Interviewer: The target is PTS sugar transporter subunit IIB from Erysipelotrichaceae: MRILLTCCMGMSTSLLVESMHQTAKKHHQEHQIWCIDQEQVEKEVQHCDVLLLGPQIRHTYKRLYKAYASFVPVIMIDAQAYGRLDGEMVLNQAMEAIRQYKENGNYLDFNEEEWKV

The starting design is a 78-residue minibinder: SREVLRFVRRILRRLVREYYRVFGGDPREGRRLIRAIDEAERRGTRAGARVVRRLMRRFRDSPHMMFHLNMLLSDLEN

Where do they meet?

Designer: Binder helices 1 and 4 lie across a mostly helical site. On helix 1, F7 and I11 rest against target R84 and L85, while R14 and E18 reach the target stretch from M11 to S19. On helix 4, H64 and M65 meet target M9 and M11, and F67, H68, M71 and D75 cover target S12, P55 and much of A79 to L85. These structures and every effect on binding are computed predictions, not measurements.

Interviewer: We'll call the best design so far the template. Does H68E render the binder less effective at binding the target?

Designer: Yes, it is predicted to be less effective. Binder H68 hydrogen-bonds to target S12 and the G83 backbone, and nestles against Y82 and L85. The glutamate mutant has no reliable bound structure. A flexible, charged side chain is probably a poor substitute for a ring that both packs and hydrogen-bonds.

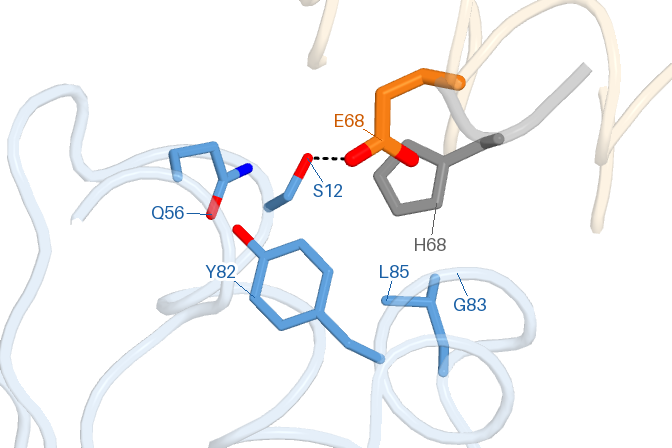
H68E near target S12, Y82, G83 and L85, with the old side chain gray, the new one orange and target residues blue. Only one of the repeated predictions is pictured each time, with dashes for its possible hydrogen bonds; the text counts only contacts that most of the models share.

Interviewer: Does R14Y give better affinity than the template has?

Designer: No, poorer predicted affinity. Binder R14 forms a salt bridge with target E18 and hydrogen-bonds to target S19 and the L15 backbone. Tyrosine has neither the charge nor the multiple donors, which may be why this mutant cannot be placed with confidence.

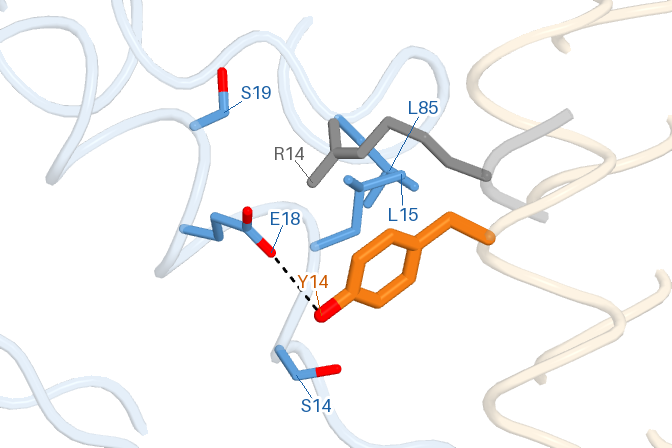
R14Y beside target L15, E18 and S19.

Interviewer: Suppose D75L were introduced. What would happen to binding?

Designer: It would be expected to weaken. Binder D75 lies against target R84 and forms a salt bridge with it. The mutant's position is uncertain, but leucine cannot supply that charge pairing.

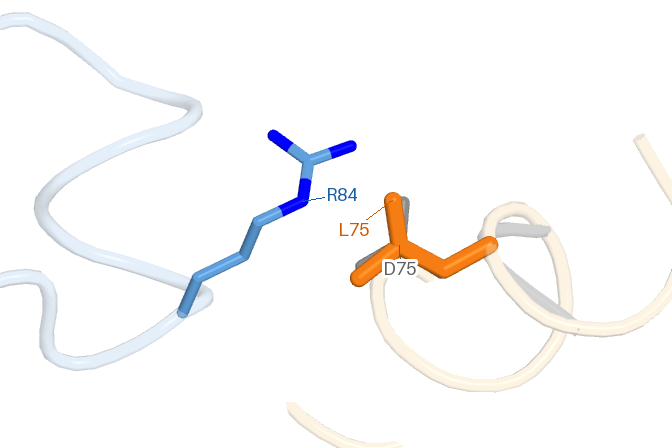
D75L beside target R84.

Interviewer: Does E18Y on the binder help or hurt?

Designer: Neither, as modelled, so the template stays. Tyrosine keeps glutamate's packing against target M11 and L15 and adds S14. Binder L15 also gains contact with target M11, while binder D75 loses its packing against target R84. The gains and losses may cancel.

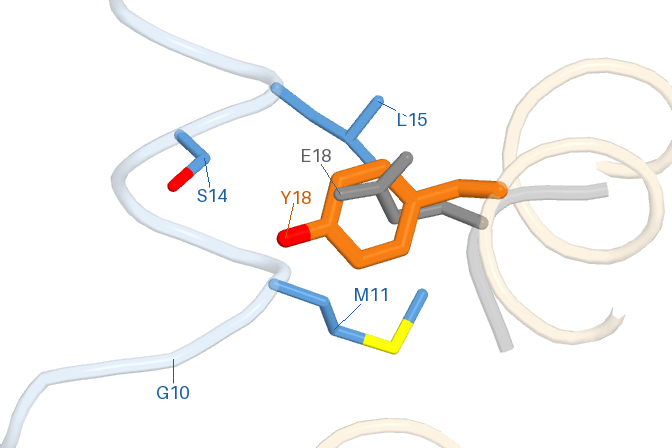
E18Y with target M11, S14 and L15.

Interviewer: Does M71D make the binder less effective?

Designer: Yes, according to the prediction. Binder M71 spreads over target A79, Q80, G83 and R84. With aspartate, no dependable arrangement emerges. It may be too short to cover that surface, even though its charge could suit the nearby arginine.

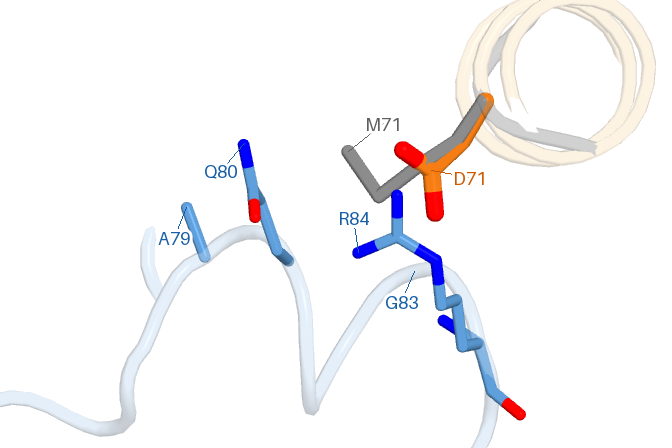
M71D with target A79, Q80, G83 and R84.

Interviewer: Does I11H+E18D improve on the template's affinity?

Designer: No, the computed affinity is poorer. In the template, binder I11 touches target L85, and binder E18 lies along target M11 and L15. Histidine brings polarity to a greasy contact and aspartate has less reach. Either could be responsible, and the mutant's structure is too uncertain to separate them.

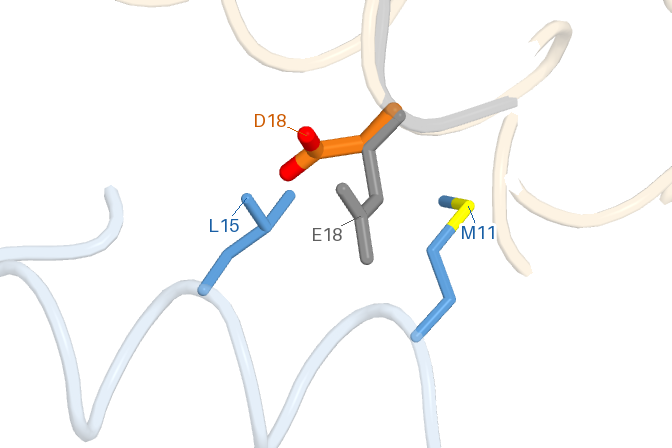
The E18D mutation beside target M11 and L15.

Interviewer: What would happen to binding with H64D?

Designer: It is predicted to improve greatly, and this mutant becomes the template. Binder H64 simply leans on target M9. Aspartate keeps that contact and adds a hydrogen bond to target Q56, while binder Y19 comes against target M11. My inference is that a compact hydrogen-bond acceptor suits these loops, where side-chain and backbone donors are close by.

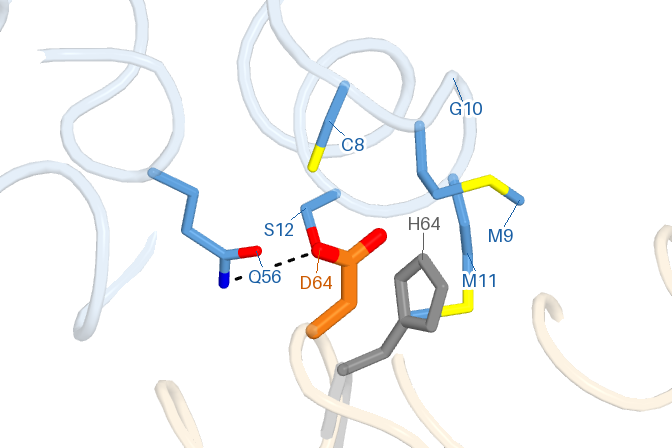
H64D among target M9, G10, M11, S12 and Q56.

Interviewer: Does L15M on the binder help or hurt?

Designer: It hurts predicted binding. Leucine only grazes target M11, L15 and L85, and methionine grazes just the first two. The cost may be indirect: binder D64 trades its contacts with target M9 and Q56 for a hydrogen bond to the M11 backbone, and binder F67 loses touch with target A79.

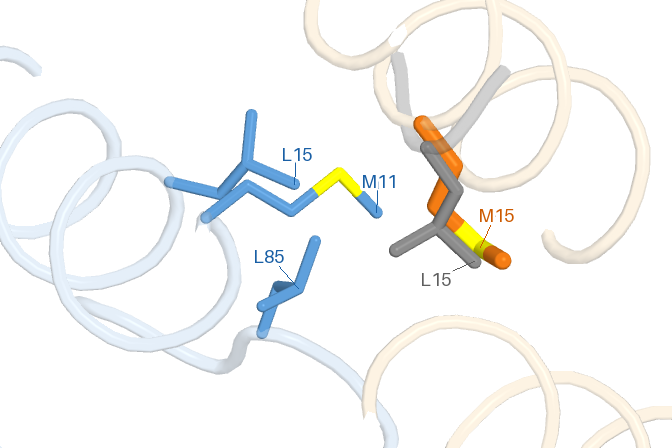
L15M near target M11, L15 and L85.

Interviewer: Does F7M+M71E render the binder less effective?

Designer: No, more effective in the prediction, so both mutations enter the template. Binder M7 rests on target R84 as phenylalanine did. Binder E71 keeps target G83 but gives up methionine's contacts with Q80 and R84. Elsewhere, binder I11 reaches target R84, binder F67 reaches target Q56, and binder D64 swaps target M9 for a bond to the M11 backbone, while binder D75 loses packing against target R84. Glutamate might suit the positive charge nearby, but neither mutation can be credited alone.

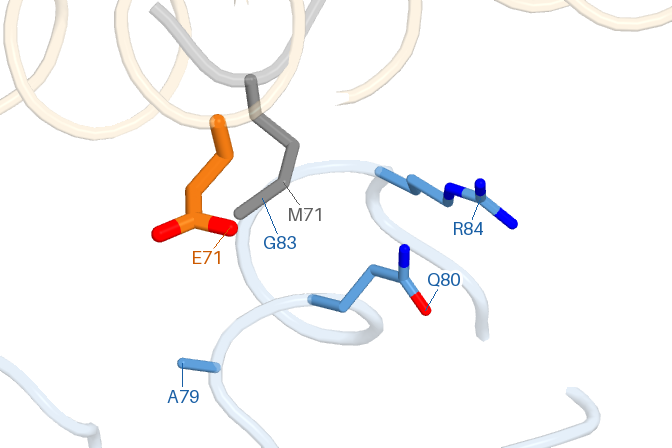
The M71E mutation with target A79, Q80, G83 and R84.

Interviewer: Does P63H+H68S give better affinity than this template?

Designer: No, far poorer predicted affinity. Binder position 63 hardly reaches target Q56 with either residue. Serine at 68 still touches and hydrogen-bonds to target G83, but loses histidine's contacts with S12, Y82 and L85. Binder D64 also loses its bond to target Q56. The missing ring is the likelier cause, though replacing proline could contribute.

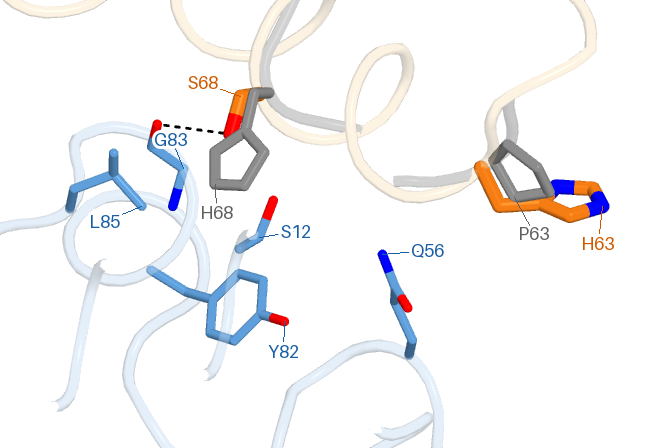
P63H+H68S with target S12, Q56, Y82, G83 and L85.

Interviewer: Suppose F67Q were introduced. How would binding change?

Designer: It would be expected to weaken sharply. Binder F67 spans target P55, Q56, A79, Y82 and G83, bridging a loop and a helix. The mutant has no trustworthy bound position, which suggests that this patch needs a broad nonpolar face that glutamine lacks.

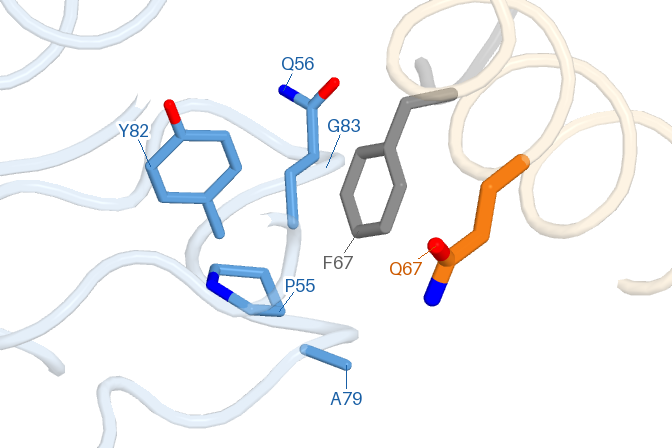
F67Q among target P55, Q56, A79, Y82 and G83.

Interviewer: On the current template, does E18Y help or hurt?

Designer: Here it is predicted to hurt. Tyrosine again adds target S14 to the contacts with target M11 and L15. This time binder Y19 loses its packing against target M11, while binder D64 gains some. The Y19 contact is absent from the starting design, so the same mutation may now have more to disturb.

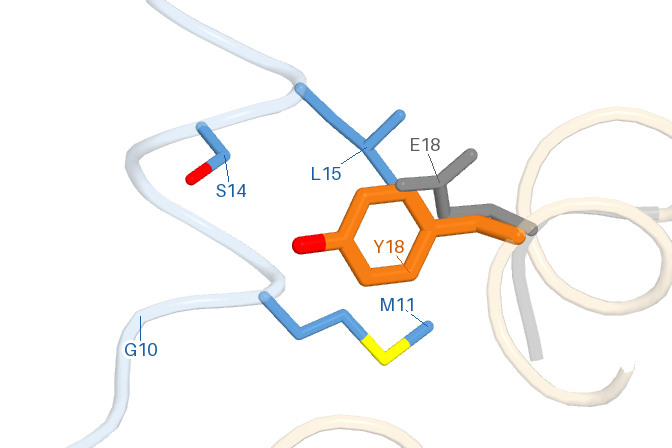
E18Y beside target G10, M11, S14 and L15.

Interviewer: Does R14A leave the binder less effective?

Designer: Yes, as modelled. Alanine merely brushes target L15, and arginine's salt bridge and hydrogen bonds are gone. Binder D64 picks up a bond to the target S12 backbone, apparently too little to compensate. With both a large and a small replacement faring worse, arginine's polar interactions seem to be what counts.

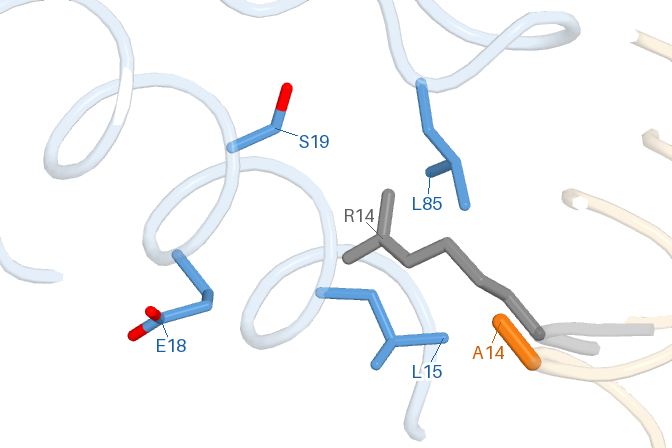
R14A near target L15, E18 and S19.

Interviewer: Does I11V give better affinity than the template has?

Designer: Yes, better computed affinity, and the mutation is carried forward. Valine touches target R84 and L85 just as isoleucine does. Binder L72 gains contact with target R84, and binder D64 loses its bond to target Q56, so that bond appears dispensable. A smaller branched side chain may let the helices settle differently, but the contacts don't clearly explain the gain.

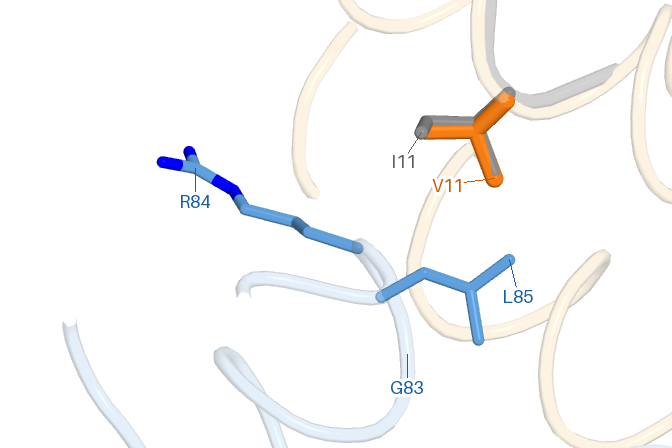
I11V beside target G83, R84 and L85.

Interviewer: What would M7Y+R14N do to binding?

Designer: It is predicted to weaken it greatly. Binder Y7 keeps the packing against target R84 and adds a hydrogen bond to it. Binder N14, however, only skims target L15 and makes none of arginine's polar links, and binder D75 loses a hydrogen bond to target Q80. The other mutants at 14 point to the loss of arginine, although tyrosine may share the blame.

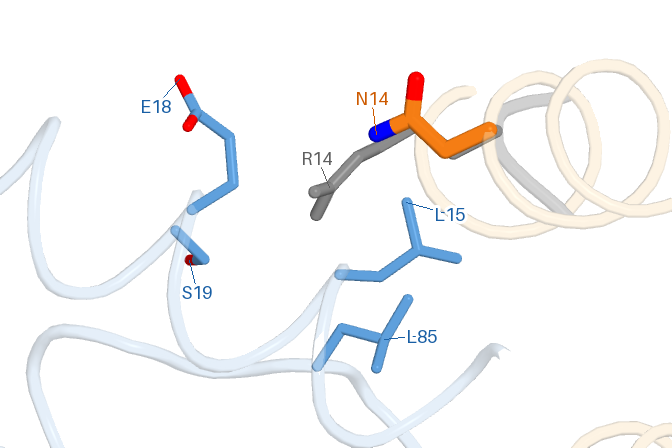
The R14N mutation with target L15, E18 and S19.

Interviewer: Does E18L on the binder help or hurt?

Designer: Neither, by the prediction, and the template keeps glutamate. Leucine lies against the same target residues, M11 and L15, suggesting that packing matters more than charge here. Other contacts shift both ways: binder D64 bonds to the target S12 backbone, for example, while binder L72 leaves target R84.

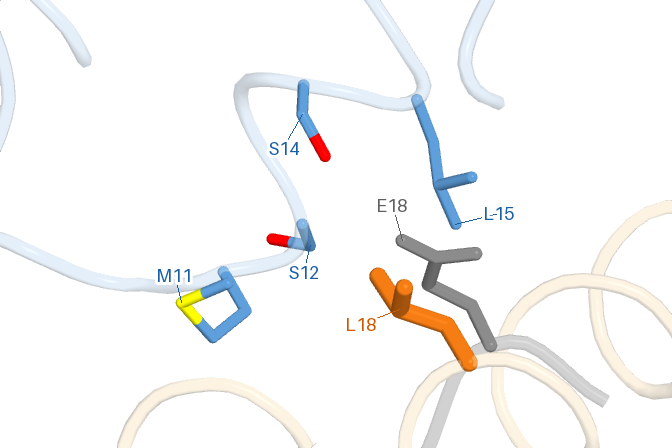
E18L with target M11, S12, S14 and L15.

Interviewer: Does H68F render the binder less effective?

Designer: Yes, far less effective as computed, with no convincing bound structure. Phenylalanine offers a ring but cannot make histidine's hydrogen bonds to target S12 and the G83 backbone. It is also larger, so it may crowd the site.

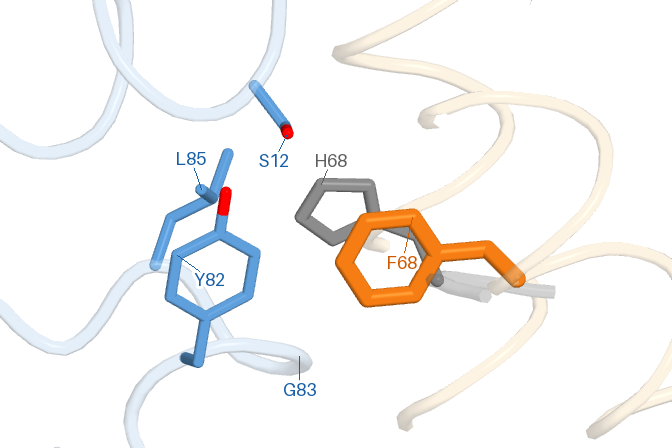
H68F among target S12, Y82, G83 and L85.

Interviewer: Does H68E improve affinity on the current template?

Designer: No, predicted affinity is far poorer, and again the mutant cannot be placed reliably. Glutamate can accept hydrogen bonds, but cannot ordinarily donate one to a backbone carbonyl or mimic a ring against target Y82 and L85. The mutations elsewhere don't seem to relax that requirement.

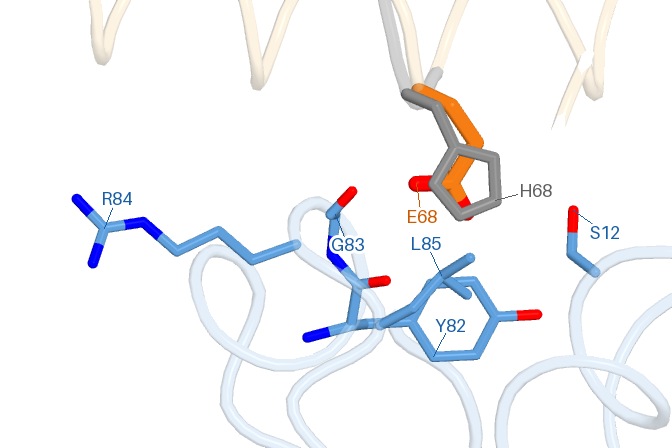
H68E with target S12, Y82, G83, R84 and L85.

Interviewer: Which design comes out best overall?

Designer: The one carrying F7M+I11V+H64D+M71E. It has a confidently modelled interface and is predicted to bind far better than the start. Its sequence is: SREVLRMVRRVLRRLVREYYRVFGGDPREGRRLIRAIDEAERRGTRAGARVVRRLMRRFRDSPDMMFHLNELLSDLEN

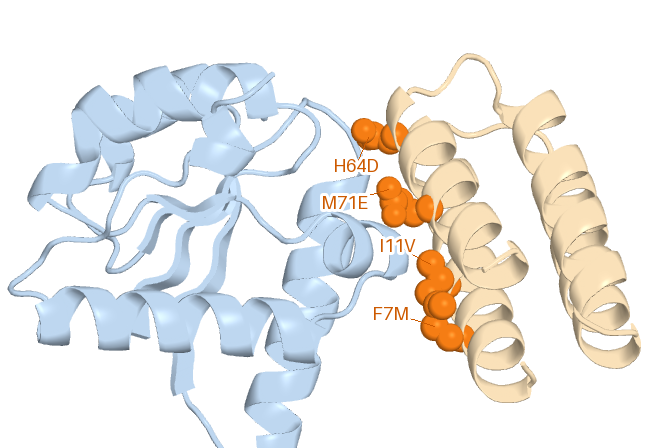
The whole final complex, with the target pale blue, the binder pale orange and the side chains that differ from the start as orange spheres.

Interviewer: What does this target want from a binder?

Designer: On helix 4, the predictions favor histidine at 68, packing while it hydrogen-bonds to target S12 and G83, and phenylalanine at 67 across the target's P55 and Y82 patch. They favor aspartate at 64, near the donors around target M11 and Q56, and at 75, opposite target R84. On helix 1, they favor arginine at 14 for target E18 and S19, and a small branched hydrophobic residue at 11 against target R84 and L85. Binder M7 and E71 are supported only as a pair, and binder position 18 accepts glutamate or leucine.

They argue against replacing binder R14, F67 or H68, and against leucine at 75, aspartate at 71 and methionine at 15. Tyrosine at binder position 18 is neutral at best, even though it touches more of the target.